# Design review: a minibinder against a winged helix-turn-helix regulator

The starting design is a 69-residue, four-helix minibinder that lies across a mostly helical face of its target, a winged helix-turn-helix transcriptional regulator from Pseudomonadota. All structures and outcomes here come from computed predictions of the interface, with no affinity measured.

Target sequence: MAADKIFEALSSPPRRRILAYLSKTDMTAGDISARFKDVMSAPAVSKHLSILENAGLVWREKRGQNVHYGLKEEALASTLVHFLGEICPKSRPLRKESAAAAERKKTPGQDQS

Starting design: SEEDKKIMAGFALKLLEKADRLVKTNPKYKDIEKSKEYKWIKDAERKVKKHPKDADKYLEEFFKKLKNQ

Predicted starting complex, target first:
């Protein structure tokens, strides 16, 4: 689920810092690695970027010889709020009924759709 | 670094403020607005604005609260 991936991404201090850098401007993996050269290796940075891309939180684009990464700001905020809705007891009957019949059934619209 | 702390504060505020706005403006999330989880967003926003150099600390605390639910 997208909510699980945002929790994983945002619970990691290095990934939070990568997202913070990308919130300012898009960057190459080399640009990001330079910010971490005293903390972690360039391959480790690349692995974090792959995790963020798989979570749908960053985009990547090849520009000539370099790959640029940028933050999907709207996706990040929307996914966080969706996650809050899934854990908030008042917004749904129980913690894990989001896939079940906890569907808001004002009018099922069985014939509509 | 001090630059990194500023960058983290900006990120934290952007994220928390966008989430706050989504809760307030999207009918799908109106029930969240009165929840303790929404208060956690507002509380984190206030803390980052007051002490931006500690922004990552407040984000981590926020996510720990979410994890414990």
């Amino acid at each position: 689920m997208a909510a699980d991936k945002i929790f994983e991404a945002l619970s990691s201090p290095p990934r939070r810092r990568i997202l913070a850098y990308l919130s300012k401007t898009d960057m190459t993996a080399g640009d990001i690695s330079a910010r971490f050269k005293d903390v972690m290796s360039a391959p480790a940075v690349s692995k974090h970027l792959s995790i963020l891309e798989n979570a749908g939180l960053v985009w990547r684009e090849k520009r000539g010889q370099n790959v640029h990464y940028g933050l999907k700001e709207e996706a990040l905020a929307s996914t966080l709020v969706h996650f809050l809705g899934e854990i908030c007891p008042k917004s749904r009957p129980l913690r894990k009924e989001s896939a079940a019949a906890a569907e808001r059934k004002k009018t099922p619209g069985q014939d509509q759709s | 670094s001090e630059e990194d702390k500023k960058i983290m504060a900006g990120f934290a505020l952007k994220l928390l403020e966008k989430a706050d706005r989504l809760v307030k403006t999207n009918p799908k999330y109106k029930d969240i607005e009165k929840s303790k989880e929404y208060k956690w967003i507002k509380d984190a926003e206030r803390k980052v604005k007051k002490h931006p150099k500690d922004a990552d600390k407040y984000l981590e605390e926020f996510f720990k609260k979410l994890k414990n639910q």

Binder helix 1 provides much of the interface. Its Ile7, Met8 and Phe11 gather around target Ala20, while its Leu15, Leu22 and Val23 follow the target helix from Leu76 to Val81. Binder helices 2 and 3 meet the stretch around target Leu84 and Cys88. Helix 4 covers target Phe7, Leu10 and Arg16, with binder Asp56 and Glu60 forming salt bridges to the arginine.

Each candidate makes one swap in the parent, meaning the best design so far, and is compared with it.

## 1. Leu59Glu

Leu59Glu comes out far behind in the prediction. On helix 4, the leucine rests against target Arg16. Glutamate adds a salt bridge there, but binder Asp56 loses its own, and helix 1 gives up contacts with target Ala20 and Ser23. Another acid may simply compete for the arginine while removing useful hydrophobic bulk. Leu59 stays.

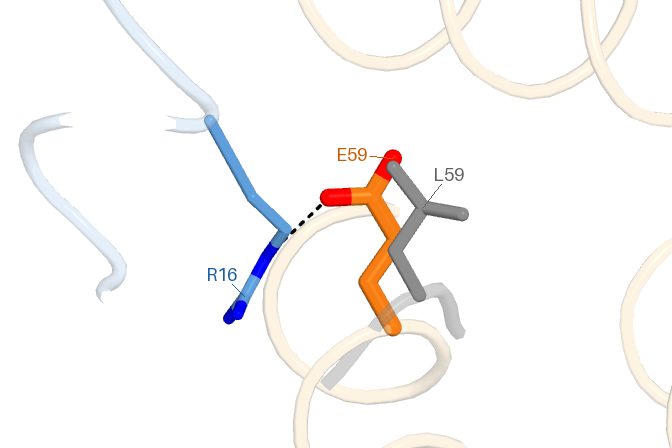
Leu59Glu beside target Arg16, with the old side chain gray, the new one orange and target residues blue. The close-ups each come from a single predicted structure, whose polar contacts are dashed; only those that persist from model to model count as bonds in the text.

## 2. Lys18Arg

With Lys18Arg, the prediction is essentially unchanged. This helix 1 lysine already pairs with target Glu74 and touches Ala77. Arginine keeps both partners and also bridges to target Glu73. The extra pairing may be worth little where water competes for the charges, and the parent keeps lysine.

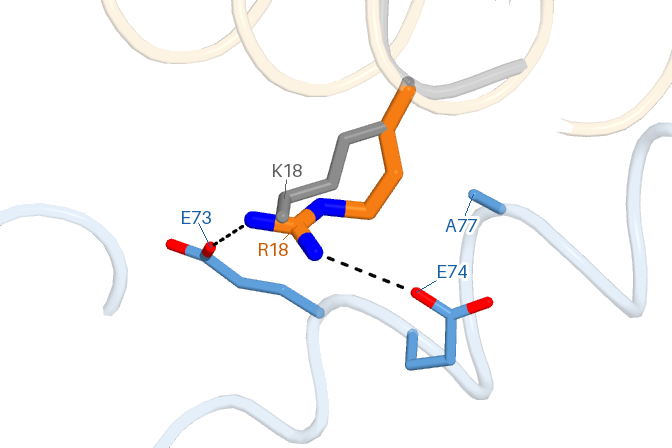
Lys18Arg with target Glu73, Glu74 and Ala77.

## 3. Leu22Ser

Leu22Ser finishes level with the parent and is not kept. Leucine on helix 1 covers target Ala77, Ser78 and Val81, whereas serine only grazes Val81. Since losing that coverage has no clear cost, the position seems less important than its contacts suggest.

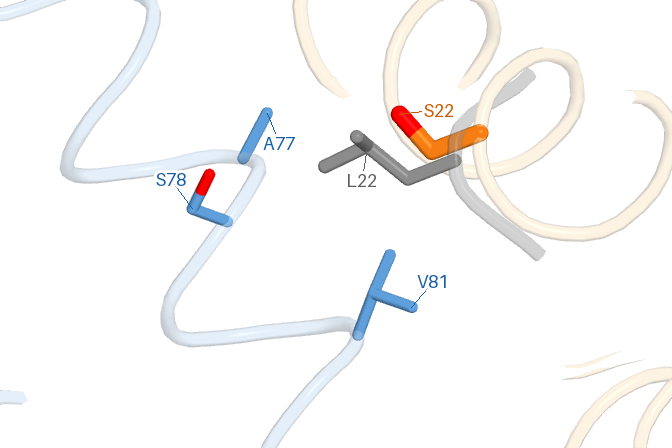
Leu22Ser opposite target Ala77, Ser78 and Val81.

## 4. Glu3Phe

The prediction places Glu3Phe about even with the parent. Near the start of helix 1, glutamate hardly reaches target Arg35, and phenylalanine lies against it. Neighbouring binder Asp4 trades close contact with target Tyr21 for Arg17. An aromatic ring can pair well with arginine, but no net benefit appears, so Glu3 remains.

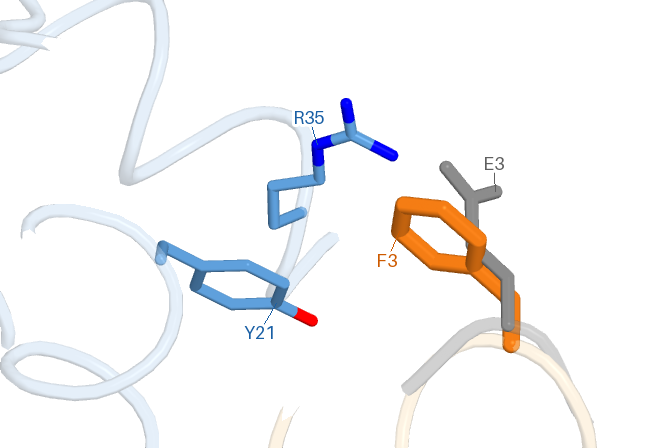
Glu3Phe near target Tyr21 and Arg35.

## 5. Asp4Met

Asp4Met neither gains nor loses ground. Aspartate on helix 1 makes a hydrogen bond to target Tyr21 and a salt bridge to Arg35. Methionine gives up both and leans on target Arg17 and Tyr21. Either this packing compensates or the polar bonds contribute little. The parent is unchanged.

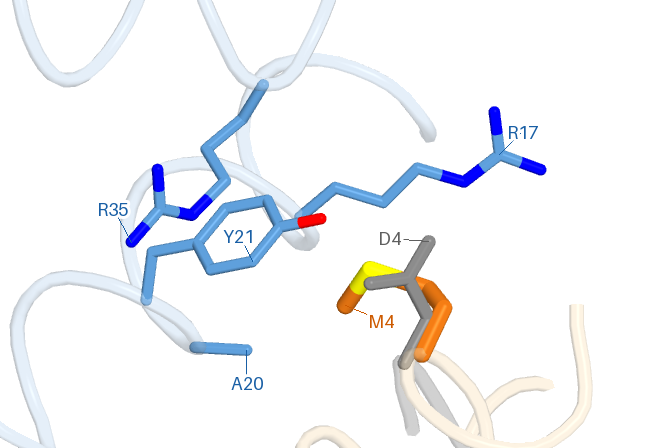
Asp4Met among target Arg17, Ala20, Tyr21 and Arg35.

## 6. Glu37Gln

Glu37Gln ties with the parent and is set aside. On helix 3, glutamate lies against target Ile87 and Cys88, while glutamine meets Leu84 instead. Binder Lys14 and Asp31 pick up contacts with target Glu73 and Lys90, respectively. Removing the charge beside this hydrophobic patch is apparently not enough to help.

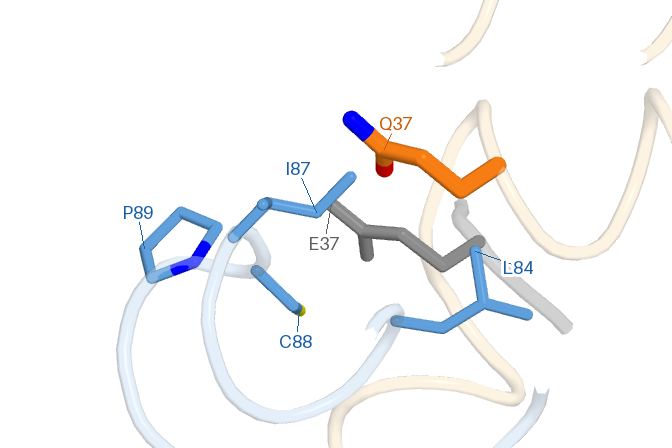
Glu37Gln with target Leu84, Ile87, Cys88 and Pro89.

## 7. Lys67Leu

Lys67Leu makes no clear difference to the prediction. Near the end of helix 4, both side chains touch target Phe7, and leucine also reaches Glu8. The hydrocarbon stem of lysine probably supplies what the ring needs already. Lys67 is retained.

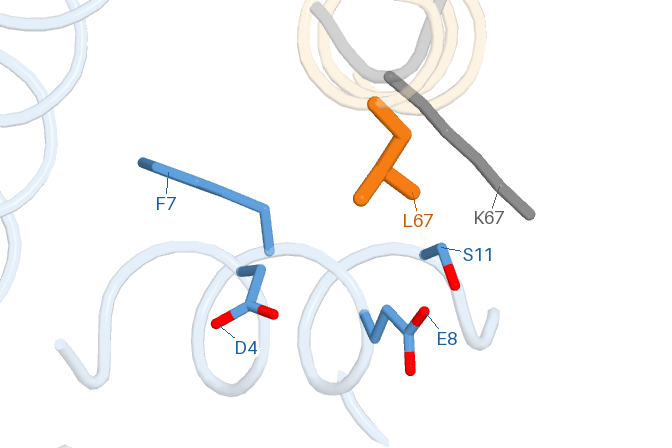
Lys67Leu near target Asp4, Phe7, Glu8 and Ser11, with the old binder laid onto the new pose.

## 8. Glu37Tyr

Glu37Tyr comes out ahead in the prediction. Tyrosine keeps the glutamate's contacts with target Ile87 and Cys88 and adds Leu84. Its broad ring spans a hydrophobic patch that glutamate and glutamine each cover only partly, which plausibly explains the gain. Elsewhere, binder Asp31 gains contact with target Lys90 and a hydrogen bond to the Ser91 backbone, while binder Ile7 leaves target Lys24. This candidate becomes the parent.

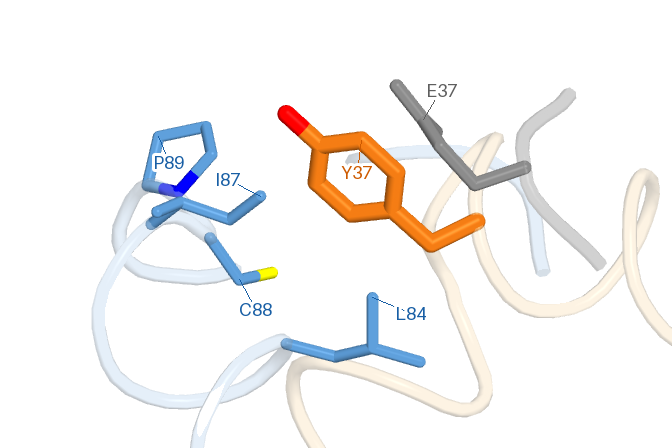
Glu37Tyr with target Leu84, Ile87, Cys88 and Pro89.

## 9. Tyr38Leu

Tyr38Leu falls far behind the new parent. Neither residue at this helix 3 position holds a steady contact with the target, yet the binder shifts. Its Lys14 loses the salt bridge to target Glu73, and its Asp31 leaves target Lys90 and Ser91. Direct contacts cannot explain the loss; the tyrosine may support the binder's own fold, and it stays.

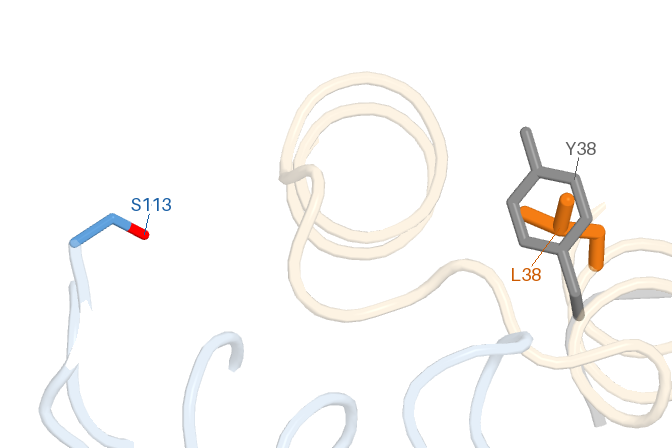
Tyr38Leu shown with target Ser113.

## 10. Ile32Ala

The prediction puts Ile32Ala behind by a wide margin. Isoleucine on helix 2 sits against target Leu84 and Gly85, where the glycine's lack of a side chain leaves room for a partner. Alanine makes no lasting target contact, and binder Leu66 also loses target Leu84. New contacts elsewhere apparently cannot offset the gap, so Ile32 remains.

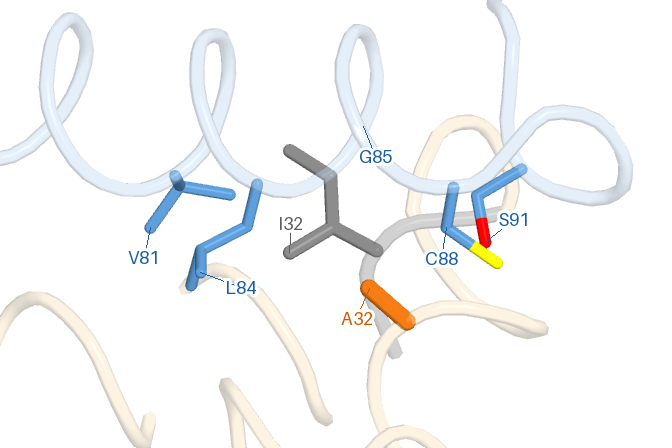
Ile32Ala facing target Val81, Leu84, Gly85, Cys88 and Ser91.

## 11. Ile32Val

Ile32Val keeps pace with the parent without replacing it. Valine holds target Leu84 and touches Cys88 in place of Gly85, while binder Asp31 lets go of target Lys90 and Ser91. Like isoleucine, valine is hydrophobic and branches at the beta carbon, next to the backbone, so it probably fills space that alanine leaves empty.

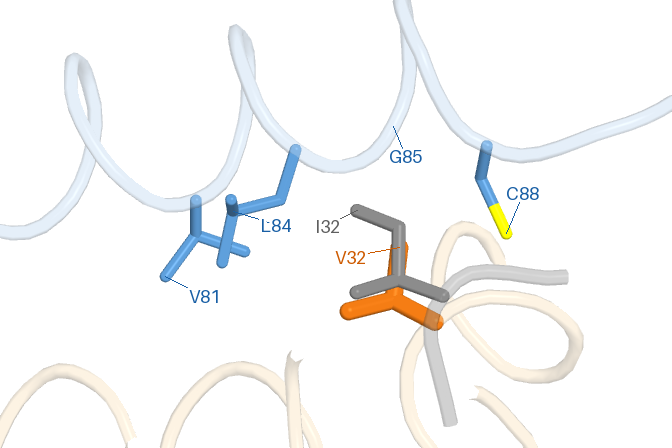
Ile32Val facing target Val81, Leu84, Gly85 and Cys88.

## 12. Leu22Ile

For Leu22Ile, the result is a draw, and leucine stays. Both isomers cover target Ala77, Ser78 and Val81. Changes elsewhere, including a contact between binder Tyr29 and target His82, bring no net advantage. Together with the serine candidate, this suggests a tolerant position.

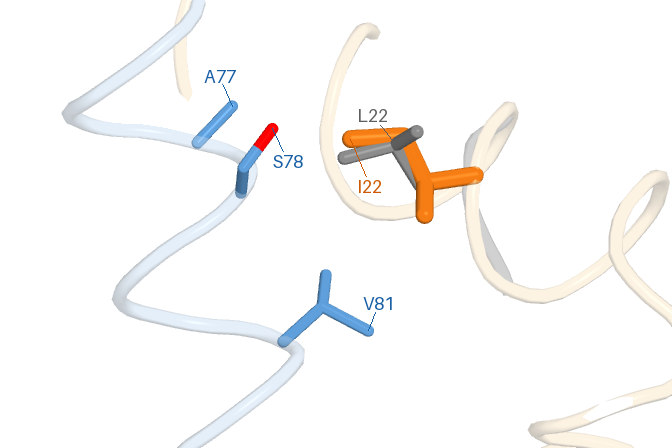
Leu22Ile opposite target Ala77, Ser78 and Val81.

## 13. Ile32Met

Ile32Met comes out behind in the prediction and is dropped. Methionine trades target Gly85 for Cys88 and keeps Leu84, just as valine does, so its partners do not explain the result. A long, flexible chain may fit this space less well than a compact, branched one.

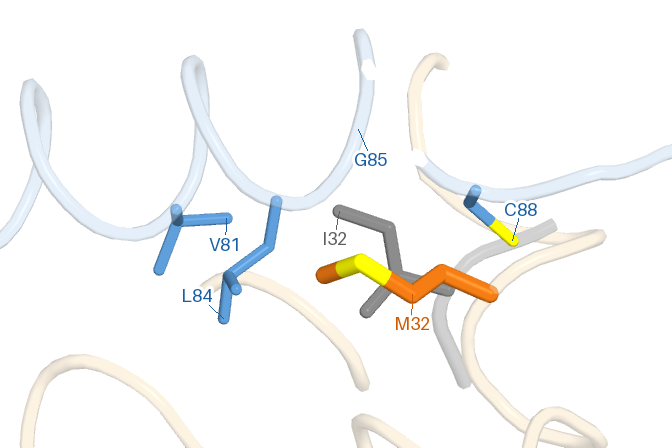
Ile32Met with target Val81, Leu84, Gly85 and Cys88.

## 14. Ser35Asn

Ser35Asn trails the parent. In the loop before helix 3, serine only brushes target Cys88, and asparagine is similarly loose against Cys88 and Pro89. Among the changes farther away, binder Leu59 loses target Arg16. The contacts offer no clear cause, though the smaller serine may better suit the loop's shape. It is retained.

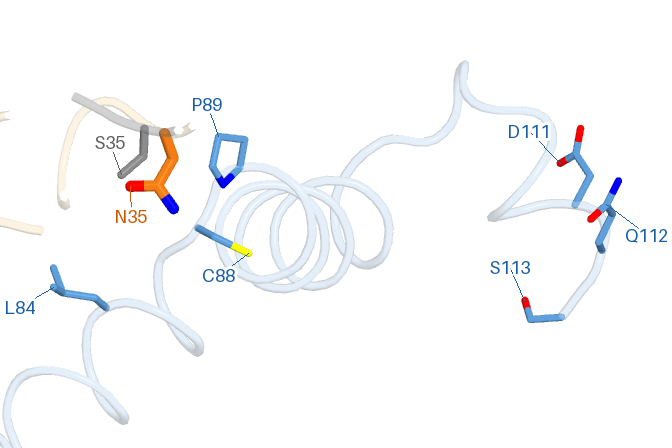
Ser35Asn near target Leu84, Cys88, Pro89 and the tail from Asp111 to Ser113.

## 15. Ile32Thr

With Ile32Thr, the design drops behind, leaving the parent in place. Threonine only skims target Leu84 and Gly85, and binder Leu59 and Phe62 lose target Arg16 and Leu80, respectively. Threonine resembles valine with a hydroxyl replacing a methyl, so branching alone seems insufficient without a nonpolar surface.

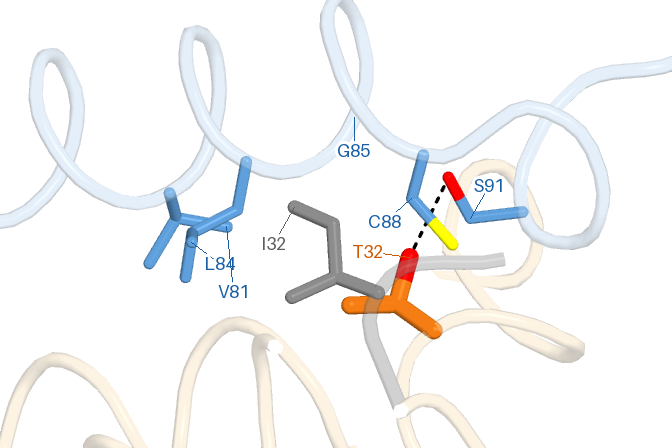
Ile32Thr with target Val81, Leu84, Gly85, Cys88 and Ser91.

## 16. Leu59Trp

Leu59Trp lands far behind in the prediction. Tryptophan keeps target Arg16, reaches Leu10 and forms a hydrogen bond to its backbone. However, binder Met8 loses target Ala20, and binder Phe62 loses target Leu80. The large ring may disturb the surrounding fit. Taken with the glutamate result, this points to a need for a medium-sized hydrophobic residue, and leucine stays.

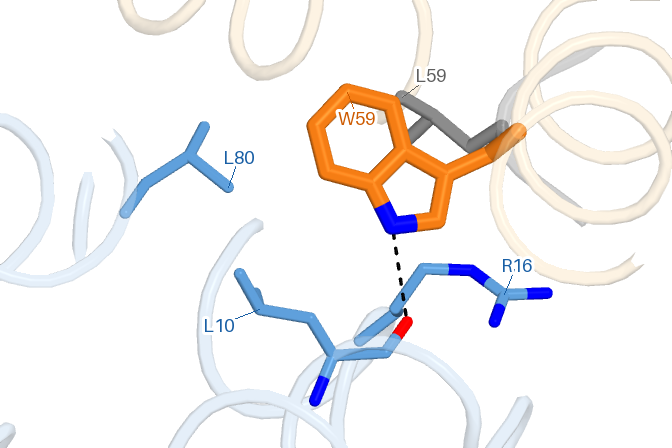
Leu59Trp among target Leu10, Arg16 and Leu80.

## 17. Asp4Pro

Asp4Pro leaves the prediction about where it stands and is not carried forward. Proline loses the hydrogen bond to target Tyr21 and the salt bridge to Arg35, retaining only a glancing contact with Tyr21. Those bonds therefore look dispensable. Proline is probably tolerated because a helix's first turn does not need its backbone amides as donors.

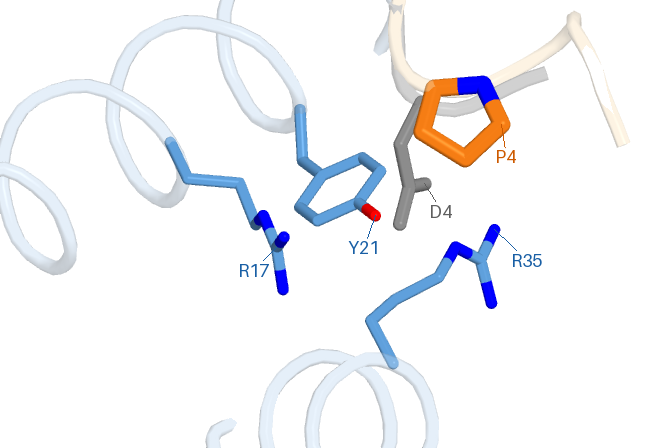
Asp4Pro near target Arg17, Tyr21 and Arg35.

## 18. Ala19Met

Ala19Met moves ahead in the prediction and becomes the parent. On helix 1, alanine scarcely reaches target Ala77, Leu80 and Val81. Methionine settles against them, likely filling an underused hydrophobic space. Binder Phe11 also gains target Leu71, binder Lys18 bridges to target Glu73, and binder Tyr29 meets target His82. The gain comes despite binder Asp31 losing target Lys90 and Ser91, and binder Leu59 losing target Arg16.

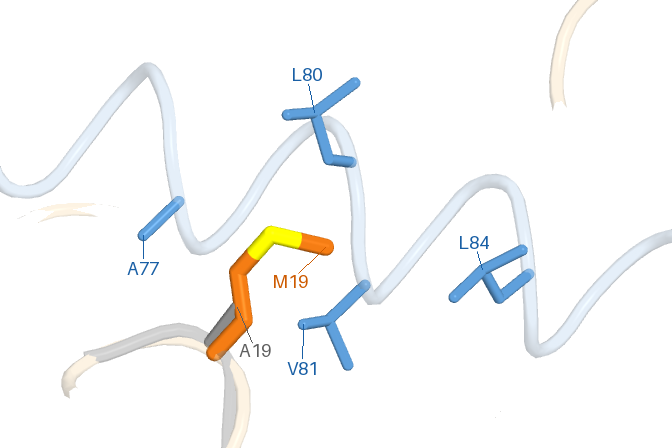
Ala19Met facing target Ala77, Leu80, Val81 and Leu84.

## 19. Lys14Arg

Lys14Arg comes out level with the parent. This helix 1 lysine donates a hydrogen bond to the backbone of target Ser23. Arginine instead pairs with target Glu73, which loses its salt bridge to binder Lys18. The swap appears to redistribute polar contacts without adding much, so lysine stays.

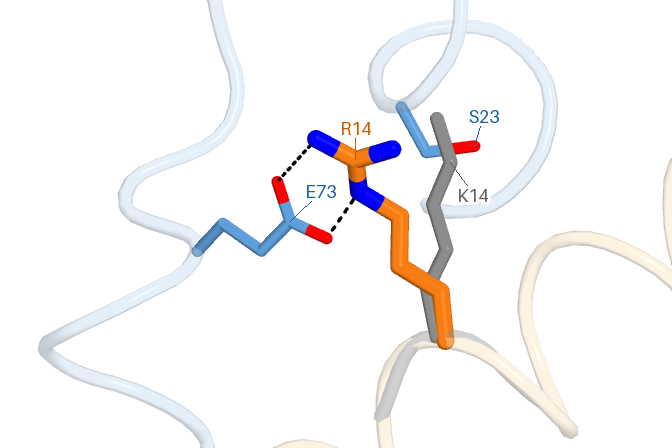
Lys14Arg with target Ser23 and Glu73.

## The best design and what the target favors

The best design is Ala19Met+Glu37Tyr, which comes out far ahead of the start and has a confidently predicted interface.

Final sequence: SEEDKKIMAGFALKLLEKMDRLVKTNPKYKDIEKSKYYKWIKDAERKVKKHPKDADKYLEEFFKKLKNQ

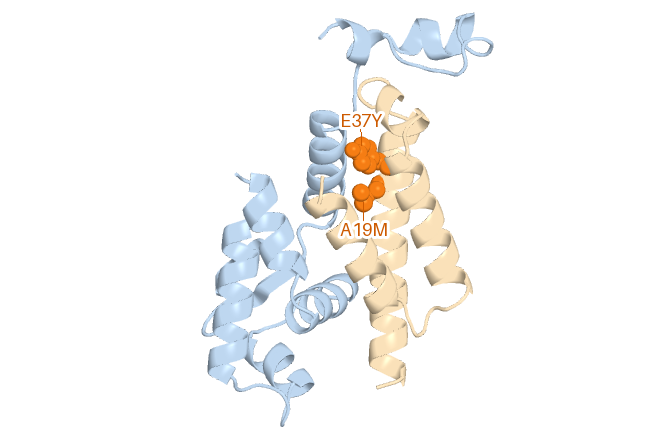
The whole final complex, with the target pale blue, the binder pale orange and side chains that differ from the start as orange spheres.

The predictions favor well-fitted hydrophobic coverage of the target from Leu76 to Cys88. On the binder, that means a nonpolar side chain with methionine's reach at position 19, an aromatic one such as tyrosine at 37, and compact, branched isoleucine or valine at 32. Binder Met8, Phe11, Leu15, Phe63 and Leu66 extend the modelled interface, and binder Asp56 and Glu60 pair with target Arg16, although no swap tests these positions.

The predictions also favor keeping binder Leu59, Tyr38 and Ser35. None has a firm target contact in the final model, so their value may lie in shaping the binder. Changes to avoid are an acid or a bulky ring at 59, leucine at 38, asparagine at 35, and a tiny, polar or long flexible side chain at 32.

Binder positions 3, 4, 14, 18, 22 and 67 tolerate the swaps tried, and extra salt bridges alone bring no predicted advantage. What this target appears to want is fuller coverage of its hydrophobic patches by side chains that leave the surrounding fit intact.